A binder for this site on a CSD domain-containing protein from Micrococcales faced a mixed chemical problem. Aromatic and aliphatic side chains lay beside loops rich in charged and polar groups, so covering the greasy surface meant accommodating its polar neighbors too. The structures and binding effects described here were predicted by a model, and experiments might show something different.

Target sequence: MSASDKPPAADLATITTWLPEESHGVATTDTDRHEVWIFFPMLRGGLRTDQLYVGKRVHLTYEPTPDQDGYKWIGIEVTPLPR

Starting antibody Fv: VH: QVQLQESGPGLVAPSQSLSITCTVSGFSLTSYWVNWVRQPPGKGLEWLGMIGDASDAYYNSALKSRLSISKDNSKSQVFLKMNSLHTDDTARYYCARDDNNNMAYWGQGTTVTVSS VL: DIVLTQSPASLSASVGETVTITCRASGNLIFSLAWYQQKQGKSPQLLVYYVTRLADGVPSRFSGSGSGTQYSLKINSLQPDDFGSYYCQHNGENGTFGGGTKLEIK

Structure prediction before any mutation:
């Protein structure tokens, strides 16, 4: 079964790296501590790039991916925390 | 069906301003970033800028002082404005939907000639 | 700002050959690298995104690879329909295309 056939994982996460010049970084998930690569086109729900910083809490959908520069997880959507 | 279509002035004089409209259908501008790309005759592709869900815009640094990108979500339109035109701005101008680091959907482009 | 240096600028090859086009970046791109094909008179078409993923409908004879600052597009078993120009592209704060590679089929 290819990765495209599996539902994406969802979790709460903390931004652990954010590079404003490139508008990408890493979110670390709560449940399994996956290091997920994220970038600005994944932002949804009114979340803006200027609201991202190390330590910010977000909701994240993500999927596994072949290892790329040490990352095995890539984001799908990054949204503000639910209320 | 996702579609993008550019509409521009065709011929513009140097020192004037260029305005191009990208009209989109099949998706919401609140869900996707849109890129602007141009191609001078016989030359390569040049990225101009993009605008996102929250109306954040990013621009080619060499052109930033002359460019603005805006949108109207309710009209499904994205706008490119470029001031102080030179003949080197003659190109085919494209808009394209950004889909997580890919531009799978492009307009056909519109040709703008800058000439006196 | 990221600079992409694409090589070669032009390339001639025969049907059935394998060709490789390279794109060197001034910084680490991680996933932010795509490849586009443009046939004369047409809009560009996405071939590869996230470095290695083929876009829908792209034949498996195309493949992307790379890491760090070095990236490649490989075309196995070259077909006549592969004639055209190829561009790498990085979506960052200041998005960038490579200079292009014109592929001519003998």
């Amino acid at each position: 079964m290819s990765a495209s056939d599996k539902p994406p994982a969802a979790d709460l996460a903390t931004i652990t790296t954010w590079l404003p010049e490139e508008s990408h970084g890493v979110a670390t998930t709560d449940t399994d501590r996956h290091e997920v690569w994220i970038f600005f086109p994944m932002l949804r729900g009114g979340l803006r790039t200027d609201q991202l910083y190390v330590g910010k809490r977000v909701h994240l959908t993500y999927e596994p991916t072949p290892d790329q520069d040490g990352y095995k997880w890539i984001g799908i959507e990054v949204t503000p925390l639910p209320r | 069906q996702v579609q993008l279509q550019e509409s521009g002035p065709g011929l513009v004089a140097p020192s004037q301003s260029l305005s191009i409209t990208c009209t989109v259908s099949g998706f919401s501008l609140t869900s996707y970033w849109v890129n602007w790309v141009r191609q001078p005759p016989g030359k390569g592709l040049e990225w101009l800028g993009m605008i996102g869900d929250a109306s954040d815009a990013y621009y080619n640094s060499a052109l930033k002082s002359r460019l603005s990108i805006s949108k109207d979500n309710s009209k499904s339109q994205v706008f490119l404005k470029m001031n102080s035109l030179h003949t080197d701005d003659t190109a085919r101008y494209y808009c394209a939907r950004d889909d997580n680091n890919n531009m799978a959907y492009w307009g056909q482009g519109t040709t703008v000639t800058v000439s006196s | 700002d990221i600079v992409l240096t694409q090589s070669p600028a032009s390339l001639s090859a025969s049907v059935g050959e394998t060709v490789t086009i390279t794109c060197r970046a001034s910084g680490n791109l991680i996933f932010s690298l795509a490849w586009y094909q443009q046939k004369q008179g047409k809009s560009p078409q996405l071939l590869v995104y996230y470095v290695t993923r083929l876009a829908d409908g792209v034949p498996s004879r195309f493949s992307g690879s790379g890491s760090g600052t070095q990236y490649s597009l490989k075309i196995n078993s070259l077909q006549p329909d592969d004639f055209g120009s190829y561009y790498c592209q990085h979506n960052g704060e200041n998005g960038t295309f490579g200079g292009g590679t014109k592929l001519e089929i003998k």

Binder residues are marked HC (heavy chain) or LC (light chain), and unmarked residues belong to the target. Numbering is sequential along each chain, with no antibody numbering scheme.

In the starting model, LC I30 and LC F31 lay against a patch around W37 and Y71, while LC R53 paired with E63. HC W33 and HC M50 rested on the helical F40. Each step was compared with the working design, the best one up to that point.

## Step 1: LC Y50Q

LC Y50Q, in CDR-L2, was expected to reduce affinity. The tyrosine had packed against I74 on a target strand. Glutamine still reached I74, but the nearby hydrogen bond from LC R53 to T65 disappeared. A flexible amide probably made a poorer cover for isoleucine than a broad ring.

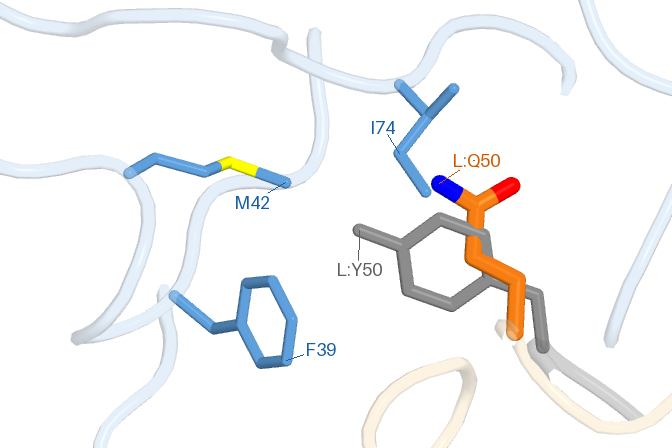
LC Y50Q near F39, M42 and I74, with the old side chain gray, the new one orange and target residues blue. These views use one predicted model apiece and draw its polar contacts as dashes; the text follows the consensus of the predictions, so the two can differ.

## Step 2: LC V51F

With LC V51F, predicted affinity was much lower. The CDR-L2 valine had rested against Q68 in a target loop. The variant could not be placed reliably, so crowding by the larger ring was only a plausible explanation.

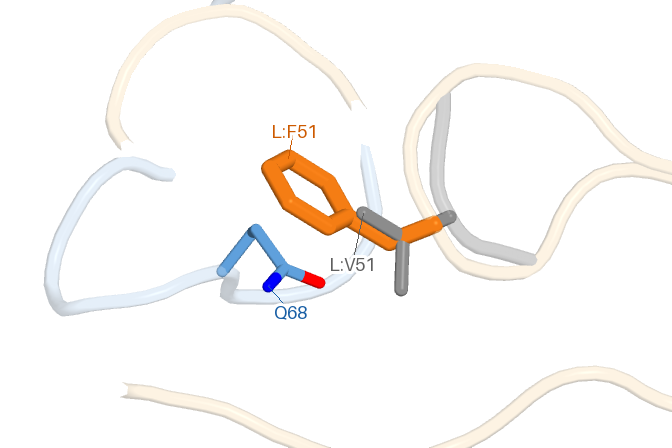
LC V51F beside Q68, with the variant laid onto the earlier pose.

## Step 3: LC I30R

LC I30R, in CDR-L1, was predicted to be severely damaging. Isoleucine had packed against W37, D69 and Y71, with its backbone hydrogen-bonded to Q68. Arginine kept most of this and added a salt bridge to D69, but lost Y71. D69 also traded its hydrogen bond with the LC G68 backbone for one with LC N28. An exposed ion pair apparently could not replace compact hydrophobic packing.

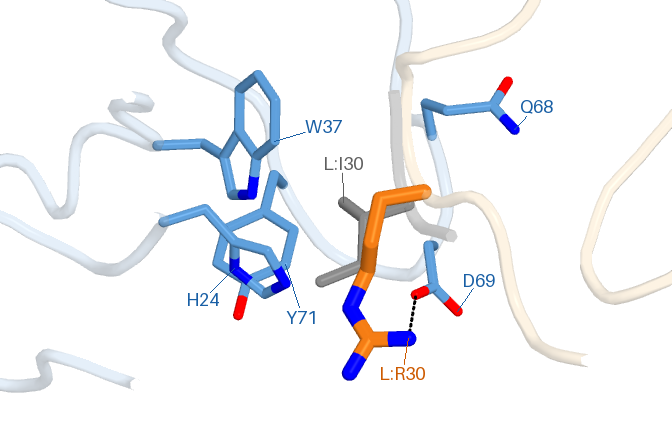
LC I30R with H24, W37, Q68, D69 and Y71.

## Step 4: LC Y50G

The modelled interaction became far weaker with LC Y50G. Glycine removed the side chain that had covered I74 and probably loosened CDR-L2, though no dependable pose emerged to confirm this.

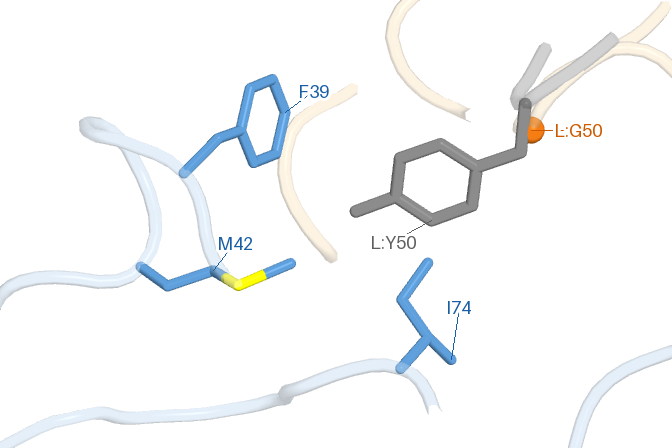
LC Y50G near F39, M42 and I74.

## Step 5: LC F31Y

LC F31Y was expected to reduce affinity sharply. This CDR-L1 phenylalanine sat among W37, T65, Q68, Y71 and I74. Tyrosine kept all those contacts and added hydrogen bonds to the backbone of P66 and Y71, so the contacts alone did not explain the loss. Stripping water from the hydroxyl and fitting it into a snug pocket may have cost more than the bonds returned.

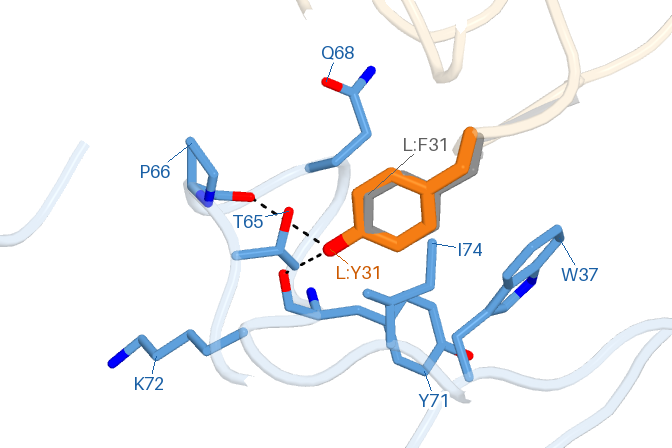
LC F31Y among W37, T65, P66, Q68, Y71 and I74.

## Step 6: LC T52S

LC T52S was predicted to be tolerated, with essentially no change in affinity. The CDR-L2 threonine had only grazed Q68, and serine made no lasting contact, suggesting that the methyl group contributed little. Elsewhere, HC N100 gained packing on M42. The substitution was not kept.

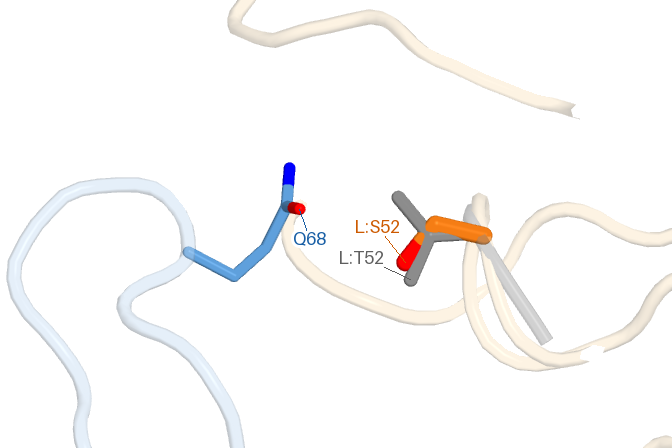
LC T52S beside Q68.

## Step 7: LC S32H

Predicted affinity fell steeply with LC S32H. The small CDR-L1 serine had lightly brushed W37 and F39, whereas histidine packed against both. The added contact offered no clear explanation, but a bulky polar ring may have fitted poorly against these aromatic strand residues.

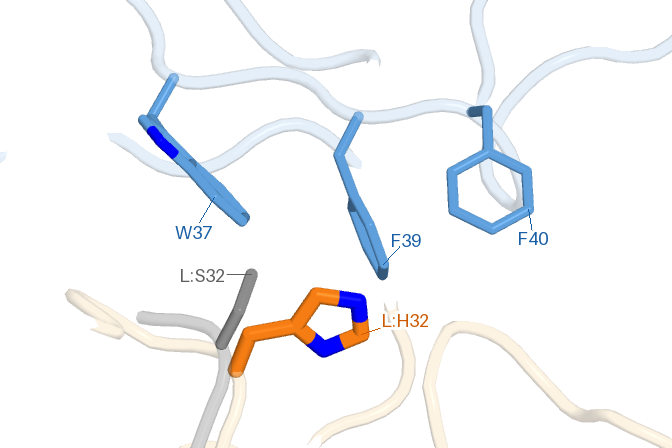
LC S32H with W37, F39 and F40.

## Step 8: HC D98N

HC D98N, in CDR-H3, was expected to enhance affinity, and the variant became the working design. Aspartate and asparagine both made only glancing contact with P41, so no new interaction at this position accounted for the gain. Removing a charge near a nonpolar surface may have lowered the cost of shedding water, or helped the loop settle.

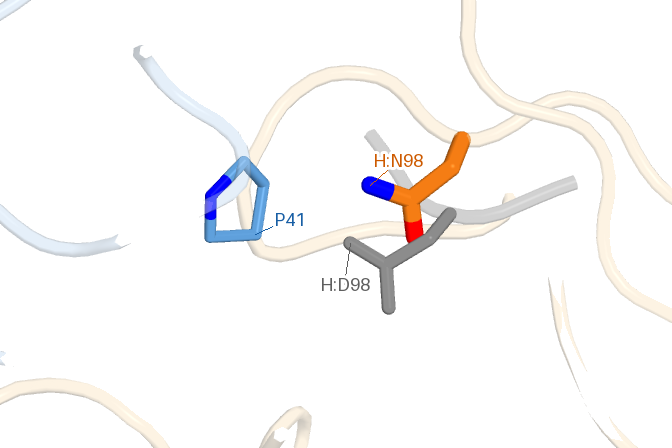
HC D98N beside P41.

## Step 9: LC L29K + LC Y50F

Together, LC L29K + LC Y50F made the modelled interaction much weaker. In CDR-L1, a leucine that had skimmed W37 became a lysine salt-bridged to E22. LC Y50 had by now packed on F39 and I74, while phenylalanine lay against E63 and I74.

The whole pose shifted. HC S31 and HC W33 gained contacts with R44 and L43, respectively, but LC I30 left W37, and HC N100 lost hydrogen bonds to R44 and the I76 backbone. Neither substitution could be blamed individually.

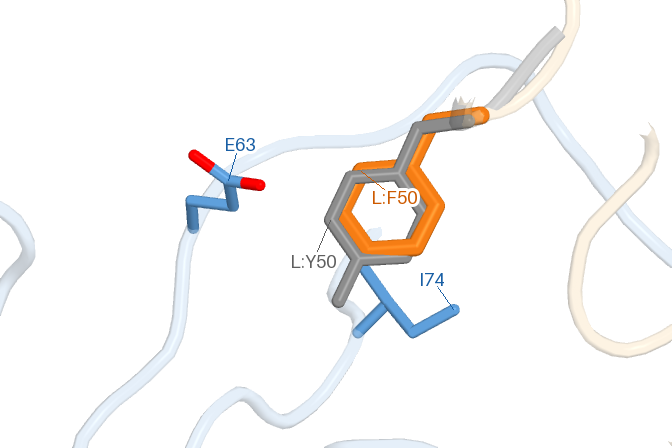
LC Y50F with E63 and I74, the old binder laid onto the new pose.

## Step 10: HC N98I + LC F31Q

HC N98I + LC F31Q was predicted to be highly damaging. The original residues had sat at the edge of P41 and in the pocket by W37 and Y71, respectively, and the variant's placement was uncertain. Losing the aromatic ring was a likely cause, although the isoleucine could also have contributed.

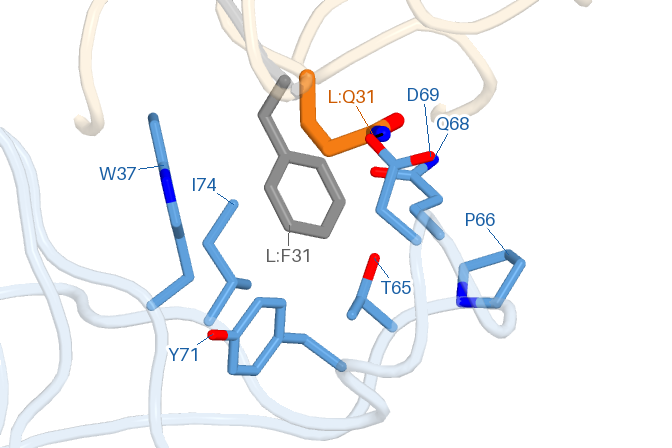
LC F31Q among W37, T65, P66, Q68, D69, Y71 and I74.

## Step 11: LC L29F + LC R53S

Predicted affinity was far lower for LC L29F + LC R53S. The first enlarged a residue that had hardly met W37. The second removed the arginine that formed a salt bridge with E63 and a hydrogen bond with T65, a reach serine could not match. Either might have mattered, and the model gave no trustworthy arrangement to inspect.

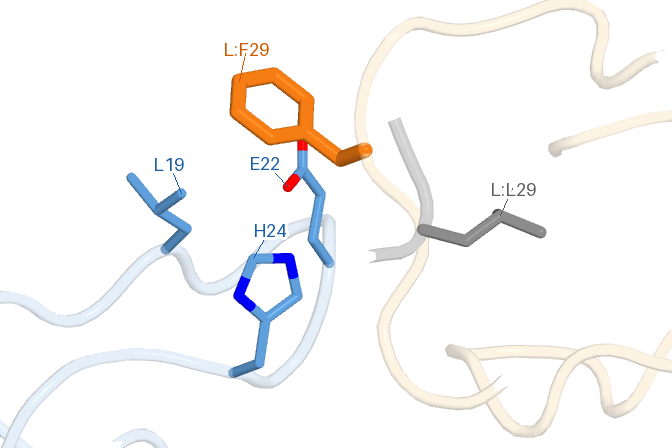
LC L29F near L19, E22 and H24, with the variant laid onto the earlier pose.

## Step 12: LC F31Y

LC F31Y, now alongside HC N98, was expected to reduce affinity, though less severely than before. Tyrosine again preserved the ring's packing and bonded to the P66 and Y71 backbone, while HC D53 lost its hydrogen bond to the G45 backbone. The repeat supported the inference that this pocket preferred a ring without a hydroxyl.

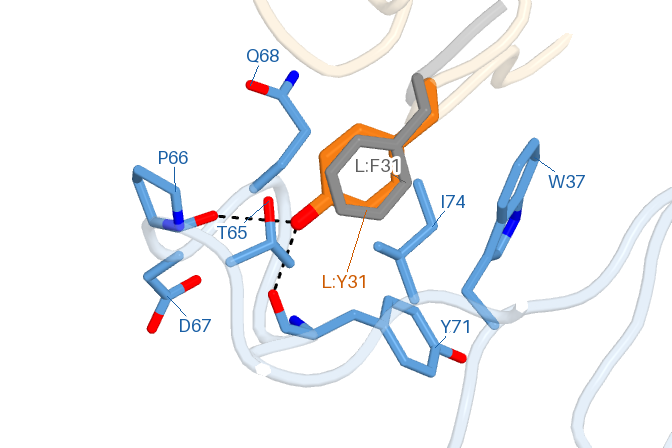
LC F31Y among W37, T65, P66, Q68, Y71 and I74.

## Step 13: HC S31L + HC N98Q

HC S31L + HC N98Q left predicted affinity about the same. In CDR-H1, a faint contact with R44 became a backbone hydrogen bond, which needed no particular side chain. Glutamine, like asparagine, stayed at the fringe of P41. HC N101 gained packing on P41, but HC N100 lost its bonds to R44 and I76, and LC Y50 left F39. These changes may have cancelled out, and the pair was not kept.

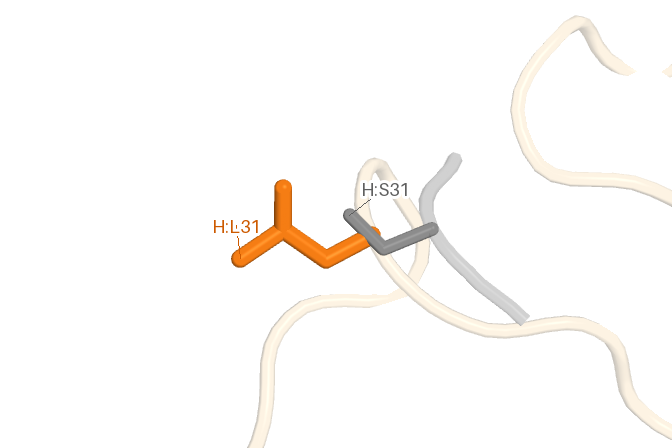
HC S31L, with no target residue close enough to be drawn.

## Step 14: HC N102Q

The modelled interaction grew stronger with HC N102Q, which joined the working design. The CDR-H3 asparagine had made no stable target contact, whereas the longer glutamine just reached F39. HC N101 gained packing on P41, although HC N100 lost its bonds to R44 and I76. A better seating of the loop may have mattered more than the light new contact.

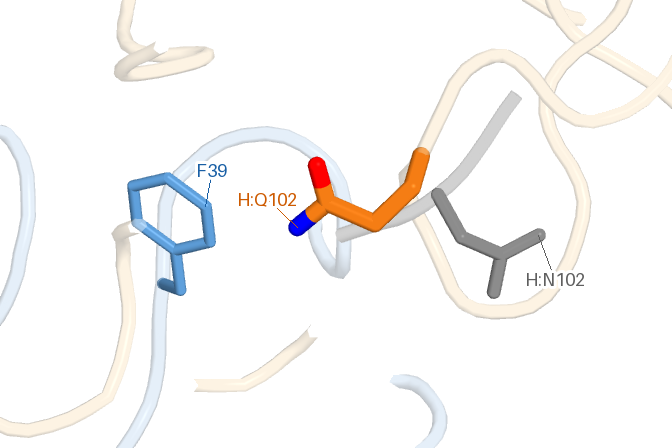
HC N102Q beside F39.

## Step 15: HC S55G + LC G92S

HC S55G + LC G92S was predicted to be advantageous, and both substitutions were carried forward. HC position 55 had no steady target contact before or after, but its CDR-H2 neighbors gained packing, HC A54 on G46 and HC D56 on R48. Glycine's backbone freedom may have let that loop approach. In CDR-L3, light contacts with S23, F39 and F40 became light contacts with E22 and F40.

HC N100 also gained packing on F39, while HC W33 lost it on R44, HC N101 on P41 and LC I30 on H24. The benefit could not be assigned to either substitution alone.

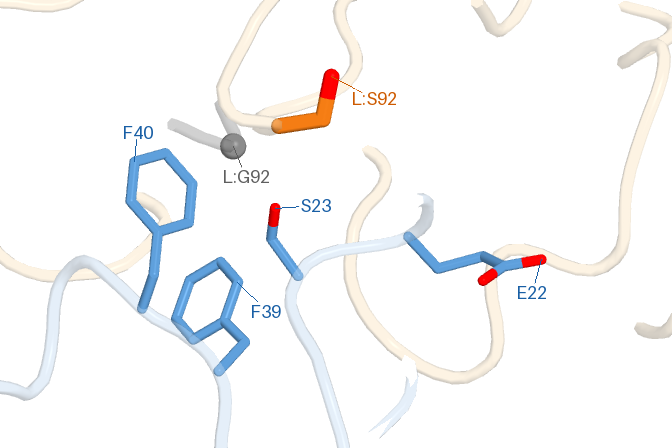
LC G92S with E22, S23, F39 and F40.

## Step 16: HC N101Q

With HC N101Q, predicted affinity was lower. Asparagine had only skirted F39, while glutamine packed on F39, P41 and M42 and hydrogen-bonded to the I76 backbone. Its neighbor HC N100 lost its F39 packing and its bonds to R44 and I76, which had reappeared in the working design. The longer side chain seemed to displace that neighbor, though this was at best a partial explanation, since step 14 had shed the same bonds.

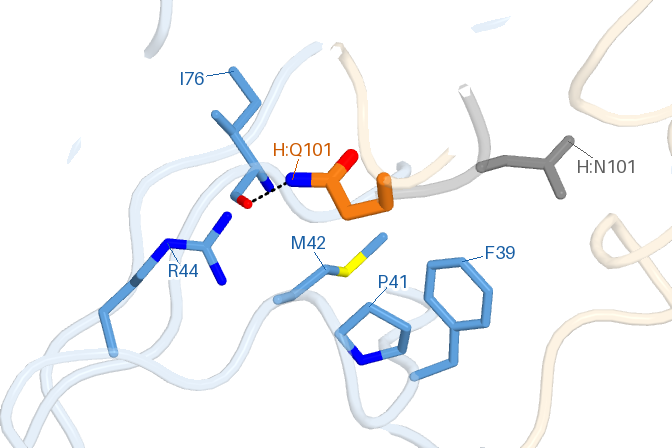
HC N101Q with F39, P41, M42, R44 and I76.

## What the predictions favored

The best design came from step 15 and carried HC S55G + HC D98N + HC N102Q + LC G92S. Its interface was modelled with confidence, and its predicted affinity was far higher than at the start.

Final sequence: VH: QVQLQESGPGLVAPSQSLSITCTVSGFSLTSYWVNWVRQPPGKGLEWLGMIGDAGDAYYNSALKSRLSISKDNSKSQVFLKMNSLHTDDTARYYCARNDNNQMAYWGQGTTVTVSS VL: DIVLTQSPASLSASVGETVTITCRASGNLIFSLAWYQQKQGKSPQLLVYYVTRLADGVPSRFSGSGSGTQYSLKINSLQPDDFGSYYCQHNSENGTFGGGTKLEIK

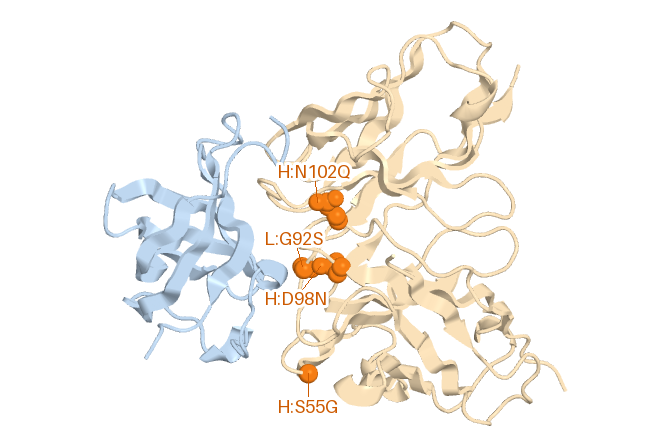
The final complex, with the target pale blue, the binder pale orange and side chains that differ from the start as orange spheres.

The predictions favored preserving the light chain's fit around W37, Y71 and I74. That meant a compact hydrophobe at LC 30, phenylalanine at LC 31, a small residue at LC 32, tyrosine at LC 50 and a modest side chain at LC 51. LC R53 supplied a charged partner for E63, although its value was never isolated.

On the heavy chain, HC W33, HC M50 and HC Y58 covered F40, HC D99 paired with R44, and HC N100 bonded to R44 and the I76 backbone. These residues were never varied. The predicted gains came from small changes at the margins: a neutral amide at HC 98, a longer amide at HC 102, and glycine at HC 55 together with serine at LC 92.

The changes to avoid, by these predictions, were charge at LC 30, a hydroxyl on the LC 31 ring, loss of the LC 50 ring, and extra bulk at LC 32, LC 51 or HC 101. Several of these added contacts yet weakened the modelled interaction, suggesting that fit mattered more than the number of bonds.